Interviewer: The target is a SWIM zinc finger family protein from Chromatiaceae: MEISFLVAGSATNPYEVTFAKKSDGLSVSCTCPAGERGLHCKHRLAIITGDASAVVSKNLAELEVVRTWLAGSDLEIACSEFREAEKNVEDAKTRFDKVKKRIGKLMAG

The starting minibinder is: SSKEIYDKIAPEFSKGFYEVKDRLKKEGKFDAKNMKKELRKSYSKAAKKIGVSKFLANAVADVVVHQLKDNGPNFDIEETLRSIFGV

Predicted complex (target, then binder):
Amino acid sequence: MEISFLVAGSATNPYEVTFAKKSDGLSVSCTCPAGERGLHCKHRLAIITGDASAVVSKNLAELEVVRTWLAGSDLEIACSEFREAEKNVEDAKTRFDKVKKRIGKLMAG
Amino acid sequence: SSKEIYDKIAPEFSKGFYEVKDRLKKEGKFDAKNMKKELRKSYSKAAKKIGVSKFLANAVADVVVHQLKDNGPNFDIEETLRSIFGV
């Protein structure tokens, strides 16, 4: 069973994110350049973690079904861990930038 | 179905949108950041009452805030909700 969403990106035409539920698991693909190279992408990660703000297809109700496929899945857990790790990197960058500014002020006398 | 979910959420989410918008305007805090925060809260409460997931409620709130950012505060919320569900 497959469910697809159109997701706005930088390109003129939207990308297509497809969730495919099979007897042996769940797979998610995206037609963006990263997805076509077999890499993870922000379009899939956003939907999996509950951010559908870029979805432009008129089928958002299908998230009720997708949620049941994601619930408790290894994919949901891994994507949640990835989001937390991303946030930690962002927080570290903020801290780094703050210290860098403070050092610059101190060096200027 | 999309129609069934739309029928459940449209009255509550439309009401919630106007209530949040009016409150934030009165408080001088009407912006996309505060709308996202407060609309997610309002829609999550409504979703629990009507038996739809918080996952969907947050998704709808995020799309509505995206419309606010793109089209200003006077967009048609009822048409936006119809469009989100293809109704």

Designer: All structures and effects on binding here are a prediction model's best guesses, not measurements.

Interviewer: Are S to Y at position 53 and V to M at position 60 likely to make the binder stickier?

Designer: No, likely less sticky, so the starting design stays. Binder S53, in a loop, hydrogen-bonds to target E64 and rests against target R67, while binder V60 grazes target L60. The variant cannot be placed confidently. Crowding is plausible, but either mutation could be responsible.

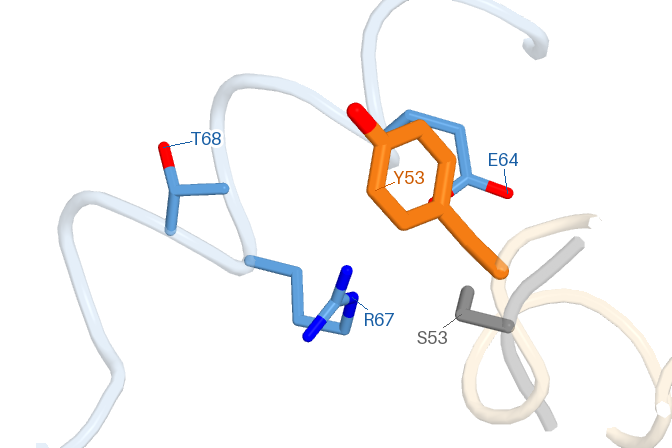
S to Y at position 53, overlaid on the earlier pose near target E64, R67 and T68, with the old side chain gray, the new orange and target residues blue. These views use one predicted model apiece and draw its polar contacts as dashes; the discussion ignores those that don't recur across predictions.

Interviewer: Does R to Y at position 40 give better affinity than the running best has?

Designer: No, poorer predicted affinity. Binder R40, in helix 2, only brushes target G50, and with tyrosine no reliable pose emerges. So light a contact doesn't explain the loss.

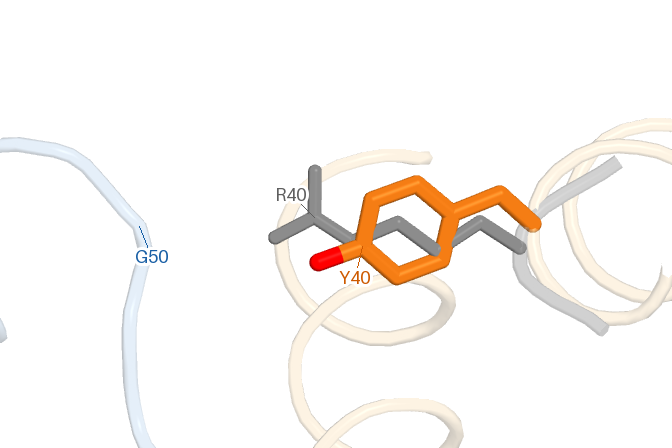
R to Y at position 40, near target G50.

Interviewer: Would K to R at position 36, with S to N at position 83, disrupt binding?

Designer: No, the pair enhances predicted binding, and both enter the running best. Binder K36 had no steady contact, whereas arginine just reaches the oppositely charged target D51. Binder position 83 skims target K58 with either residue. This step cannot separate their contributions.

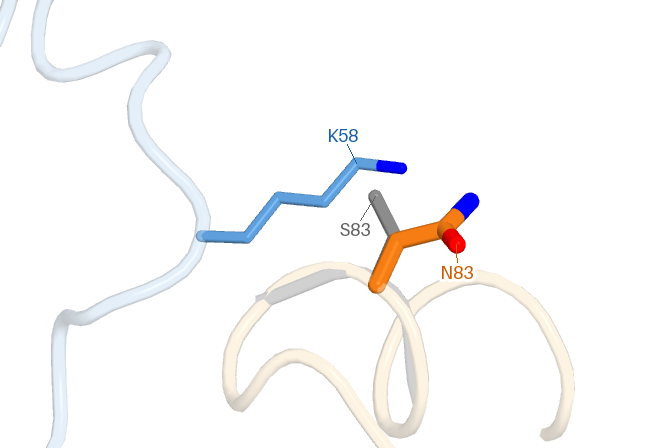
S to N at position 83, near target K58.

Interviewer: Can I order G to P at position 86 without worrying about losing binding?

Designer: No, binding likely drops sharply. Binder G86 makes a backbone hydrogen bond with the backbone of target K58, and the proline variant has no dependable pose. Proline lacks an amide hydrogen and restricts the chain, either of which could spoil that pairing.

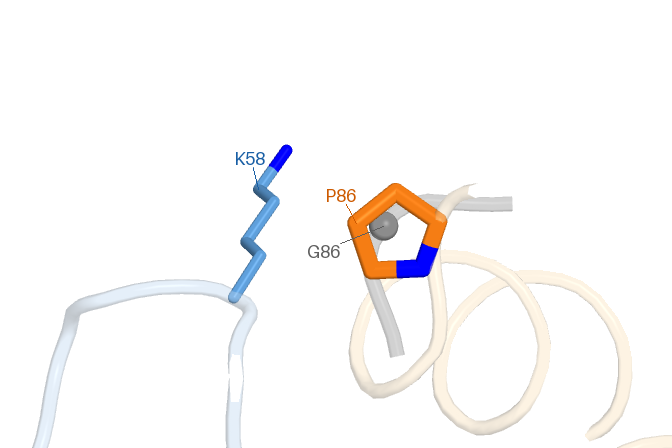
G to P at position 86, beside target K58.

Interviewer: Is S to M at position 2 likely to make the binder stickier?

Designer: No, likely far less sticky. Binder S2, in helix 1, lightly touches target A61, and with methionine the placement becomes uncertain. Perhaps a long side chain has no room there.

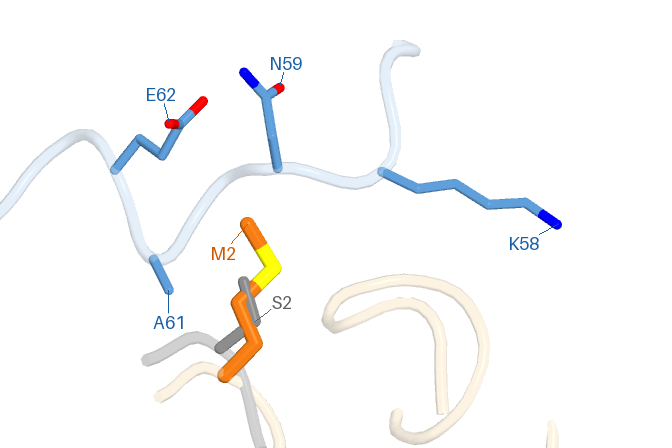
S to M at position 2, near target K58, N59, A61 and E62.

Interviewer: Does L to K at position 56 improve affinity?

Designer: No, predicted affinity is much poorer. Binder L56, in helix 3, nestles against target L60, L63 and E64, and lysine yields no convincing complex. Burying a charge against those leucines probably costs more than the nearby glutamate could repay.

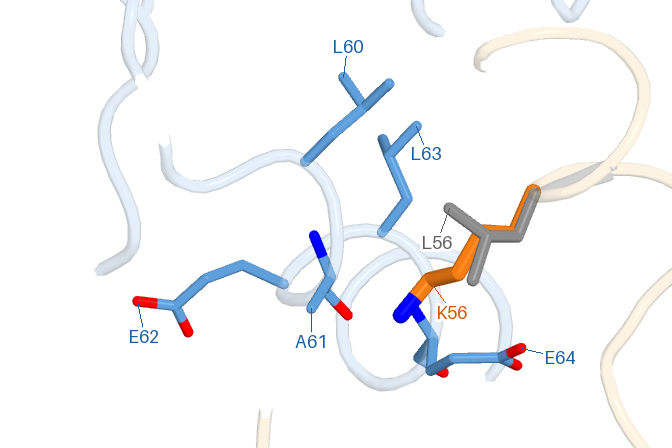
L to K at position 56, overlaid on the earlier pose near target L60, L63 and E64.

Interviewer: Would S to G at position 53 disrupt binding?

Designer: Yes, modelled binding is disrupted, and the pose is unreliable. Glycine could keep the backbone hydrogen bond to target E64, but it lacks serine's hydroxyl and offers target R67 less to lean on. It may also loosen the loop.

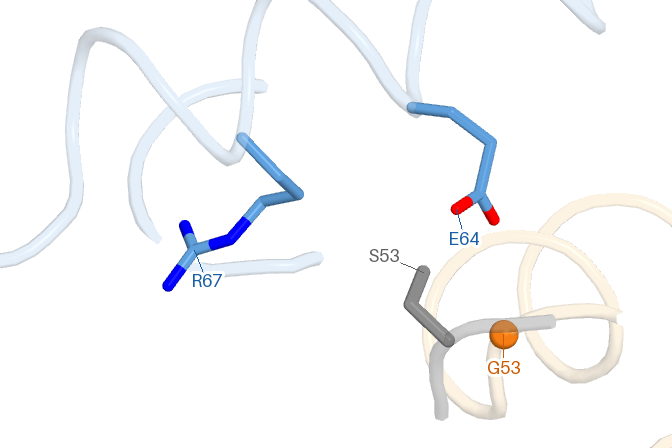
S to G at position 53, beside target E64 and R67.

Interviewer: Can I order N to K at position 74 without losing binding?

Designer: Yes, predicted binding improves, and the running best takes K74. Neither residue in this binder loop steadily touches the target, and binder I5 loses its packing against target E64. The contacts don't explain the gain.

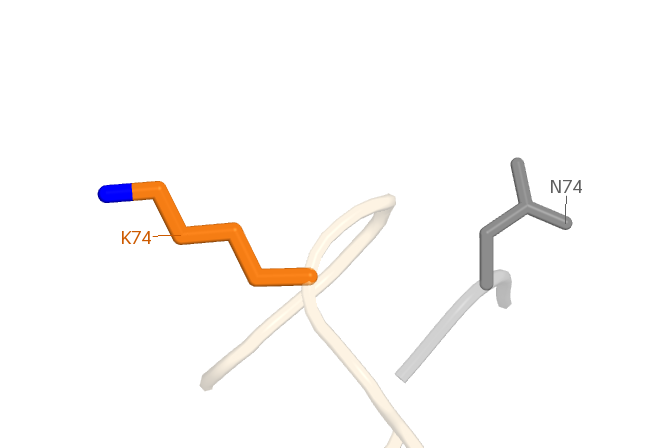
N to K at position 74, with the old binder overlaid on the new pose and no target residue close enough to draw.

Interviewer: Is V to A at position 60 likely to make it stickier?

Designer: No, likely less sticky. Valine and alanine both just graze target L60. The smaller residue might support binder helix 3 less well, though the contacts show no cause.

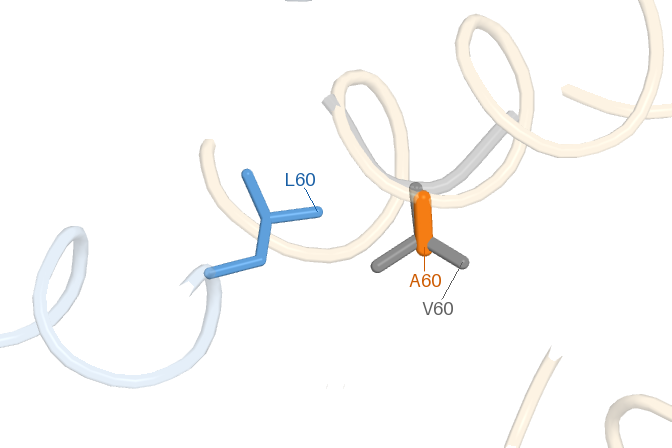
V to A at position 60, near target L60.

Interviewer: Does H to L at position 66 give better affinity than the running best?

Designer: No, computed affinity is poorer. Both residues lie against target S53, and binder V63 now joins them there. That small polar loop residue may suit histidine better than leucine.

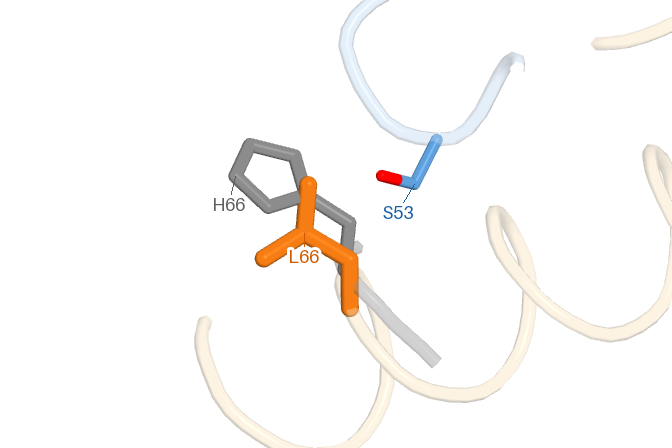
H to L at position 66, beside target S53.

Interviewer: Would Q to R at position 67 disrupt binding?

Designer: No, it is predicted to enhance binding, so it is carried forward. Binder Q67 had no lasting contact, while arginine brushes target V55 and V56. Binder V63 also settles against target A52, and binder N83 against target K58, suggesting a closer fit along this target loop.

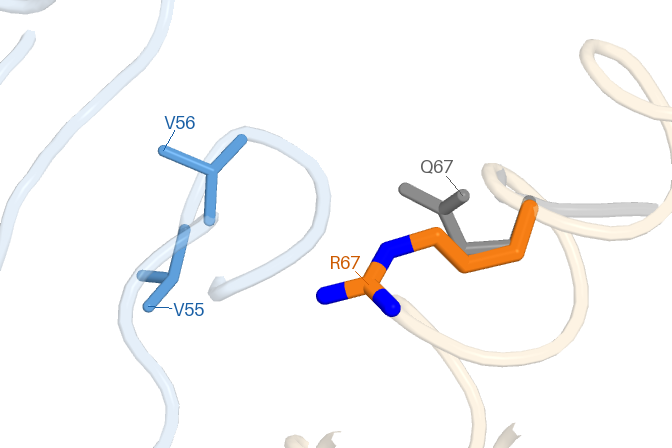
Q to R at position 67, near target V55 and V56.

Interviewer: Can I safely order D to Y at position 62 together with F to E at position 85?

Designer: No, binding likely falls steeply. Binder D62 sits near the like-charged target D51, but hydrogen-bonds to the backbone of target A52 and touches target S53. Binder F85 covers target A61. The variant has no trustworthy pose. Tyrosine may be too bulky, or glutamate may forfeit the nonpolar contact.

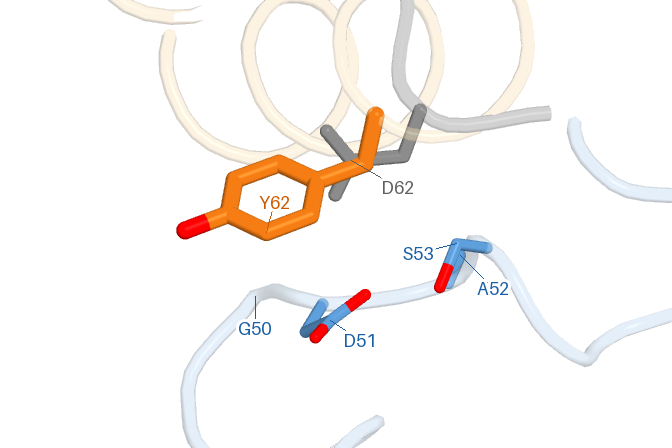
D to Y at position 62, near target G50, D51, A52 and S53.

Interviewer: Is I to G at position 5 likely to make the binder stickier?

Designer: No, likely less sticky. Binder I5 rests on target A61, a contact glycine loses. Binder V60 gains packing with target L60, but binder F55 and V63 lose theirs with target G50 and A52, respectively. Isoleucine may help seat the whole binder.

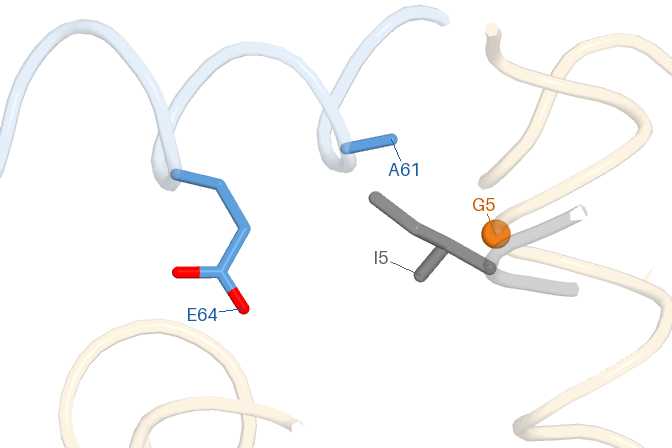
I to G at position 5, near target A61 and E64.

Interviewer: Does F to K at position 85 give better affinity?

Designer: No, far poorer predicted affinity. The ring that lay against target A61 is gone, and no clear binding pose remains. The alanine's methyl group probably needs a nonpolar partner, which also fits the earlier step involving glutamate here.

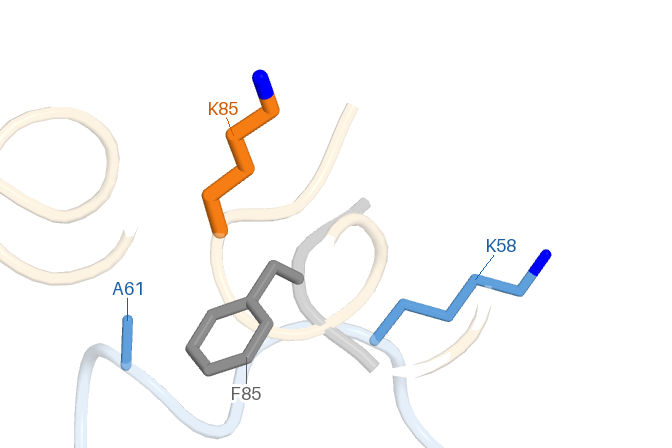
F to K at position 85, near target K58 and A61.

Interviewer: Would L to R at position 56, with I to E at position 84, disrupt binding?

Designer: Yes, predicted binding is severely disrupted. Binder L56 and I84 both press against target L60, and I84 also hydrogen-bonds with it, backbone to backbone. The variant cannot be positioned reliably. Charges probably suit this greasy patch badly, though the blame cannot be divided.

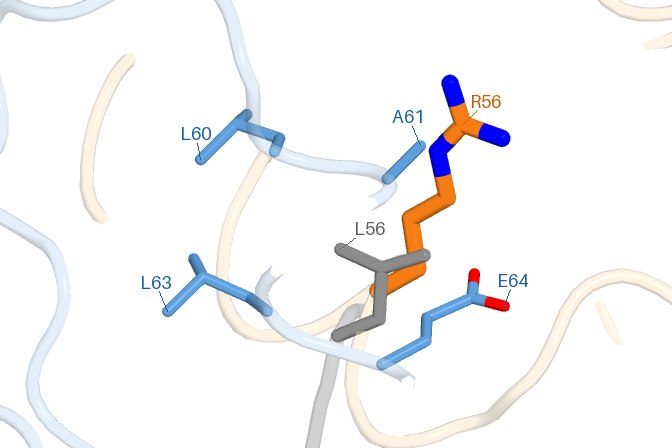
L to R at position 56, near target L60, A61, L63 and E64.

Interviewer: Can I order S to A at position 2 without losing binding?

Designer: Yes, binding is expected to hold steady, though the running best keeps serine. Both residues skim target A61, while binder I5 loses its packing there. Taken with the methionine result, this suggests small size matters more than the hydroxyl.

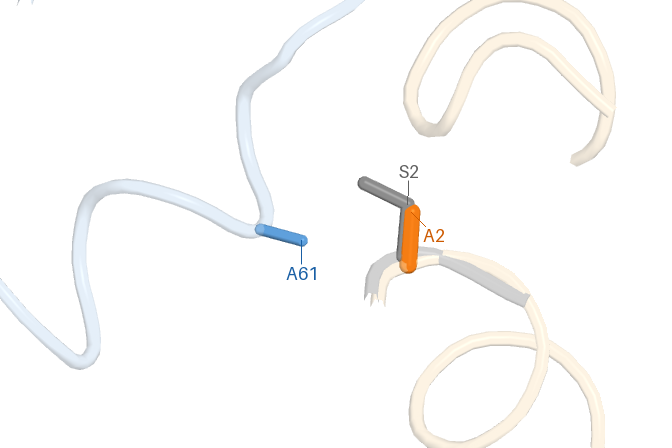
S to A at position 2, near target A61.

Interviewer: Is D to T at position 62 likely to make it stickier?

Designer: Yes, likely stickier, and T62 joins the running best. Threonine packs against target D51, probably relieving the repulsion aspartate felt. It keeps the hydrogen bond to the backbone of target A52 and adds one to that of target S53. Binder F55 also reaches target I48. The gain comes despite losses: binder R36's salt bridge to target D51, binder R40's hydrogen bond to target G50, and binder A59's contact with target L60.

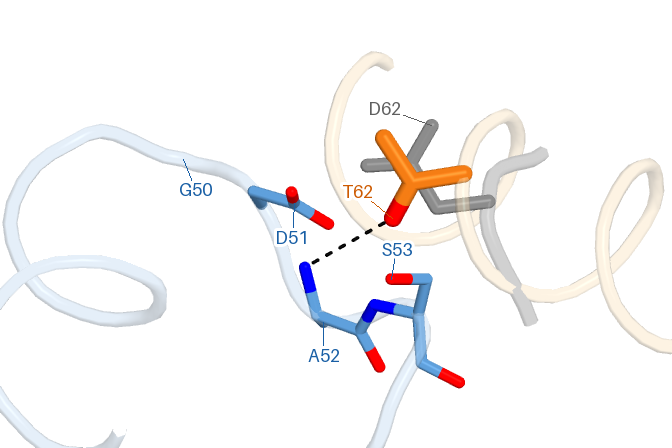
D to T at position 62, beside target G50, D51, A52 and S53.

Interviewer: Does N to S at position 83 give better affinity than the running best?

Designer: No, about equal predicted affinity, so asparagine stays. Serine touches target K58 more lightly, and binder I5 loses packing against target E64. This reversal hints that binder R36 drove the earlier paired gain, although the surrounding design has since changed.

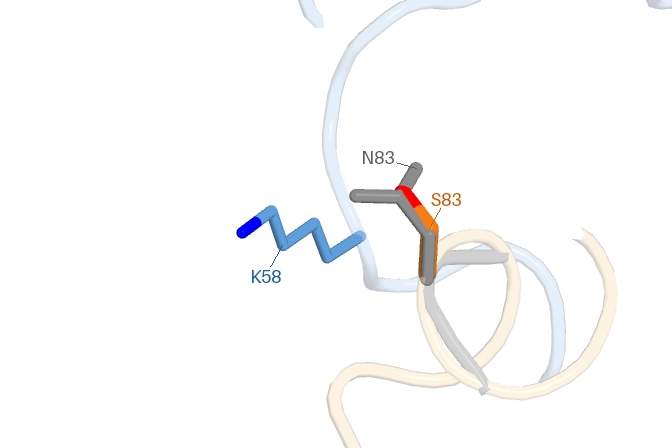
N to S at position 83, near target K58.

Interviewer: Which design comes out best overall?

Designer: The one carrying R36, T62, R67, K74 and N83, predicted to bind far better than the start, with a confidently modelled interface: SSKEIYDKIAPEFSKGFYEVKDRLKKEGKFDAKNMRKELRKSYSKAAKKIGVSKFLANAVATVVVHRLKDNGPKFDIEETLRNIFGV

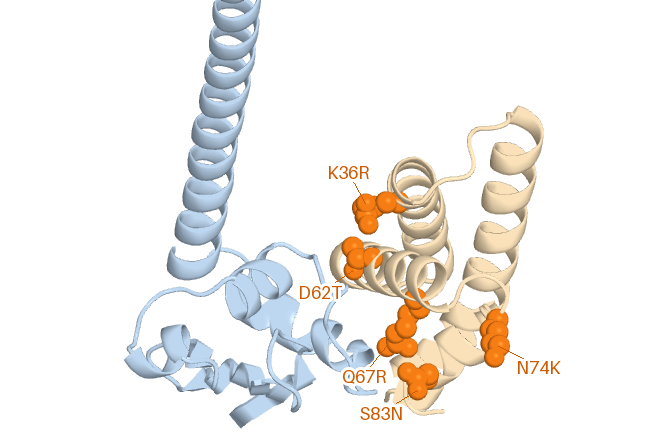
The whole final complex, with the target pale blue, the binder pale orange and side chains that differ from the start as orange spheres.

Interviewer: What does this target want from a binder?

Designer: The predictions favor nonpolar side chains against the target helix bearing L60, A61 and L63, supplied by binder I5, F55, L56, I84 and F85. Around them, they favor hydrogen bonds from binder S53 to target E64, and backbone pairing of binder I84 and G86 with target L60 and K58.

Along the target loop from D51 to V56, they favor a small, neutral hydrogen-bonding residue at binder position 62, histidine at 66 and arginine at 67. Binder R40, V60 and K74 are also preferred, for less clear reasons.

They disfavor charges in the nonpolar patch, an acid facing target D51, bulk at binder position 2, glycine at 5 or 53, and proline at 86.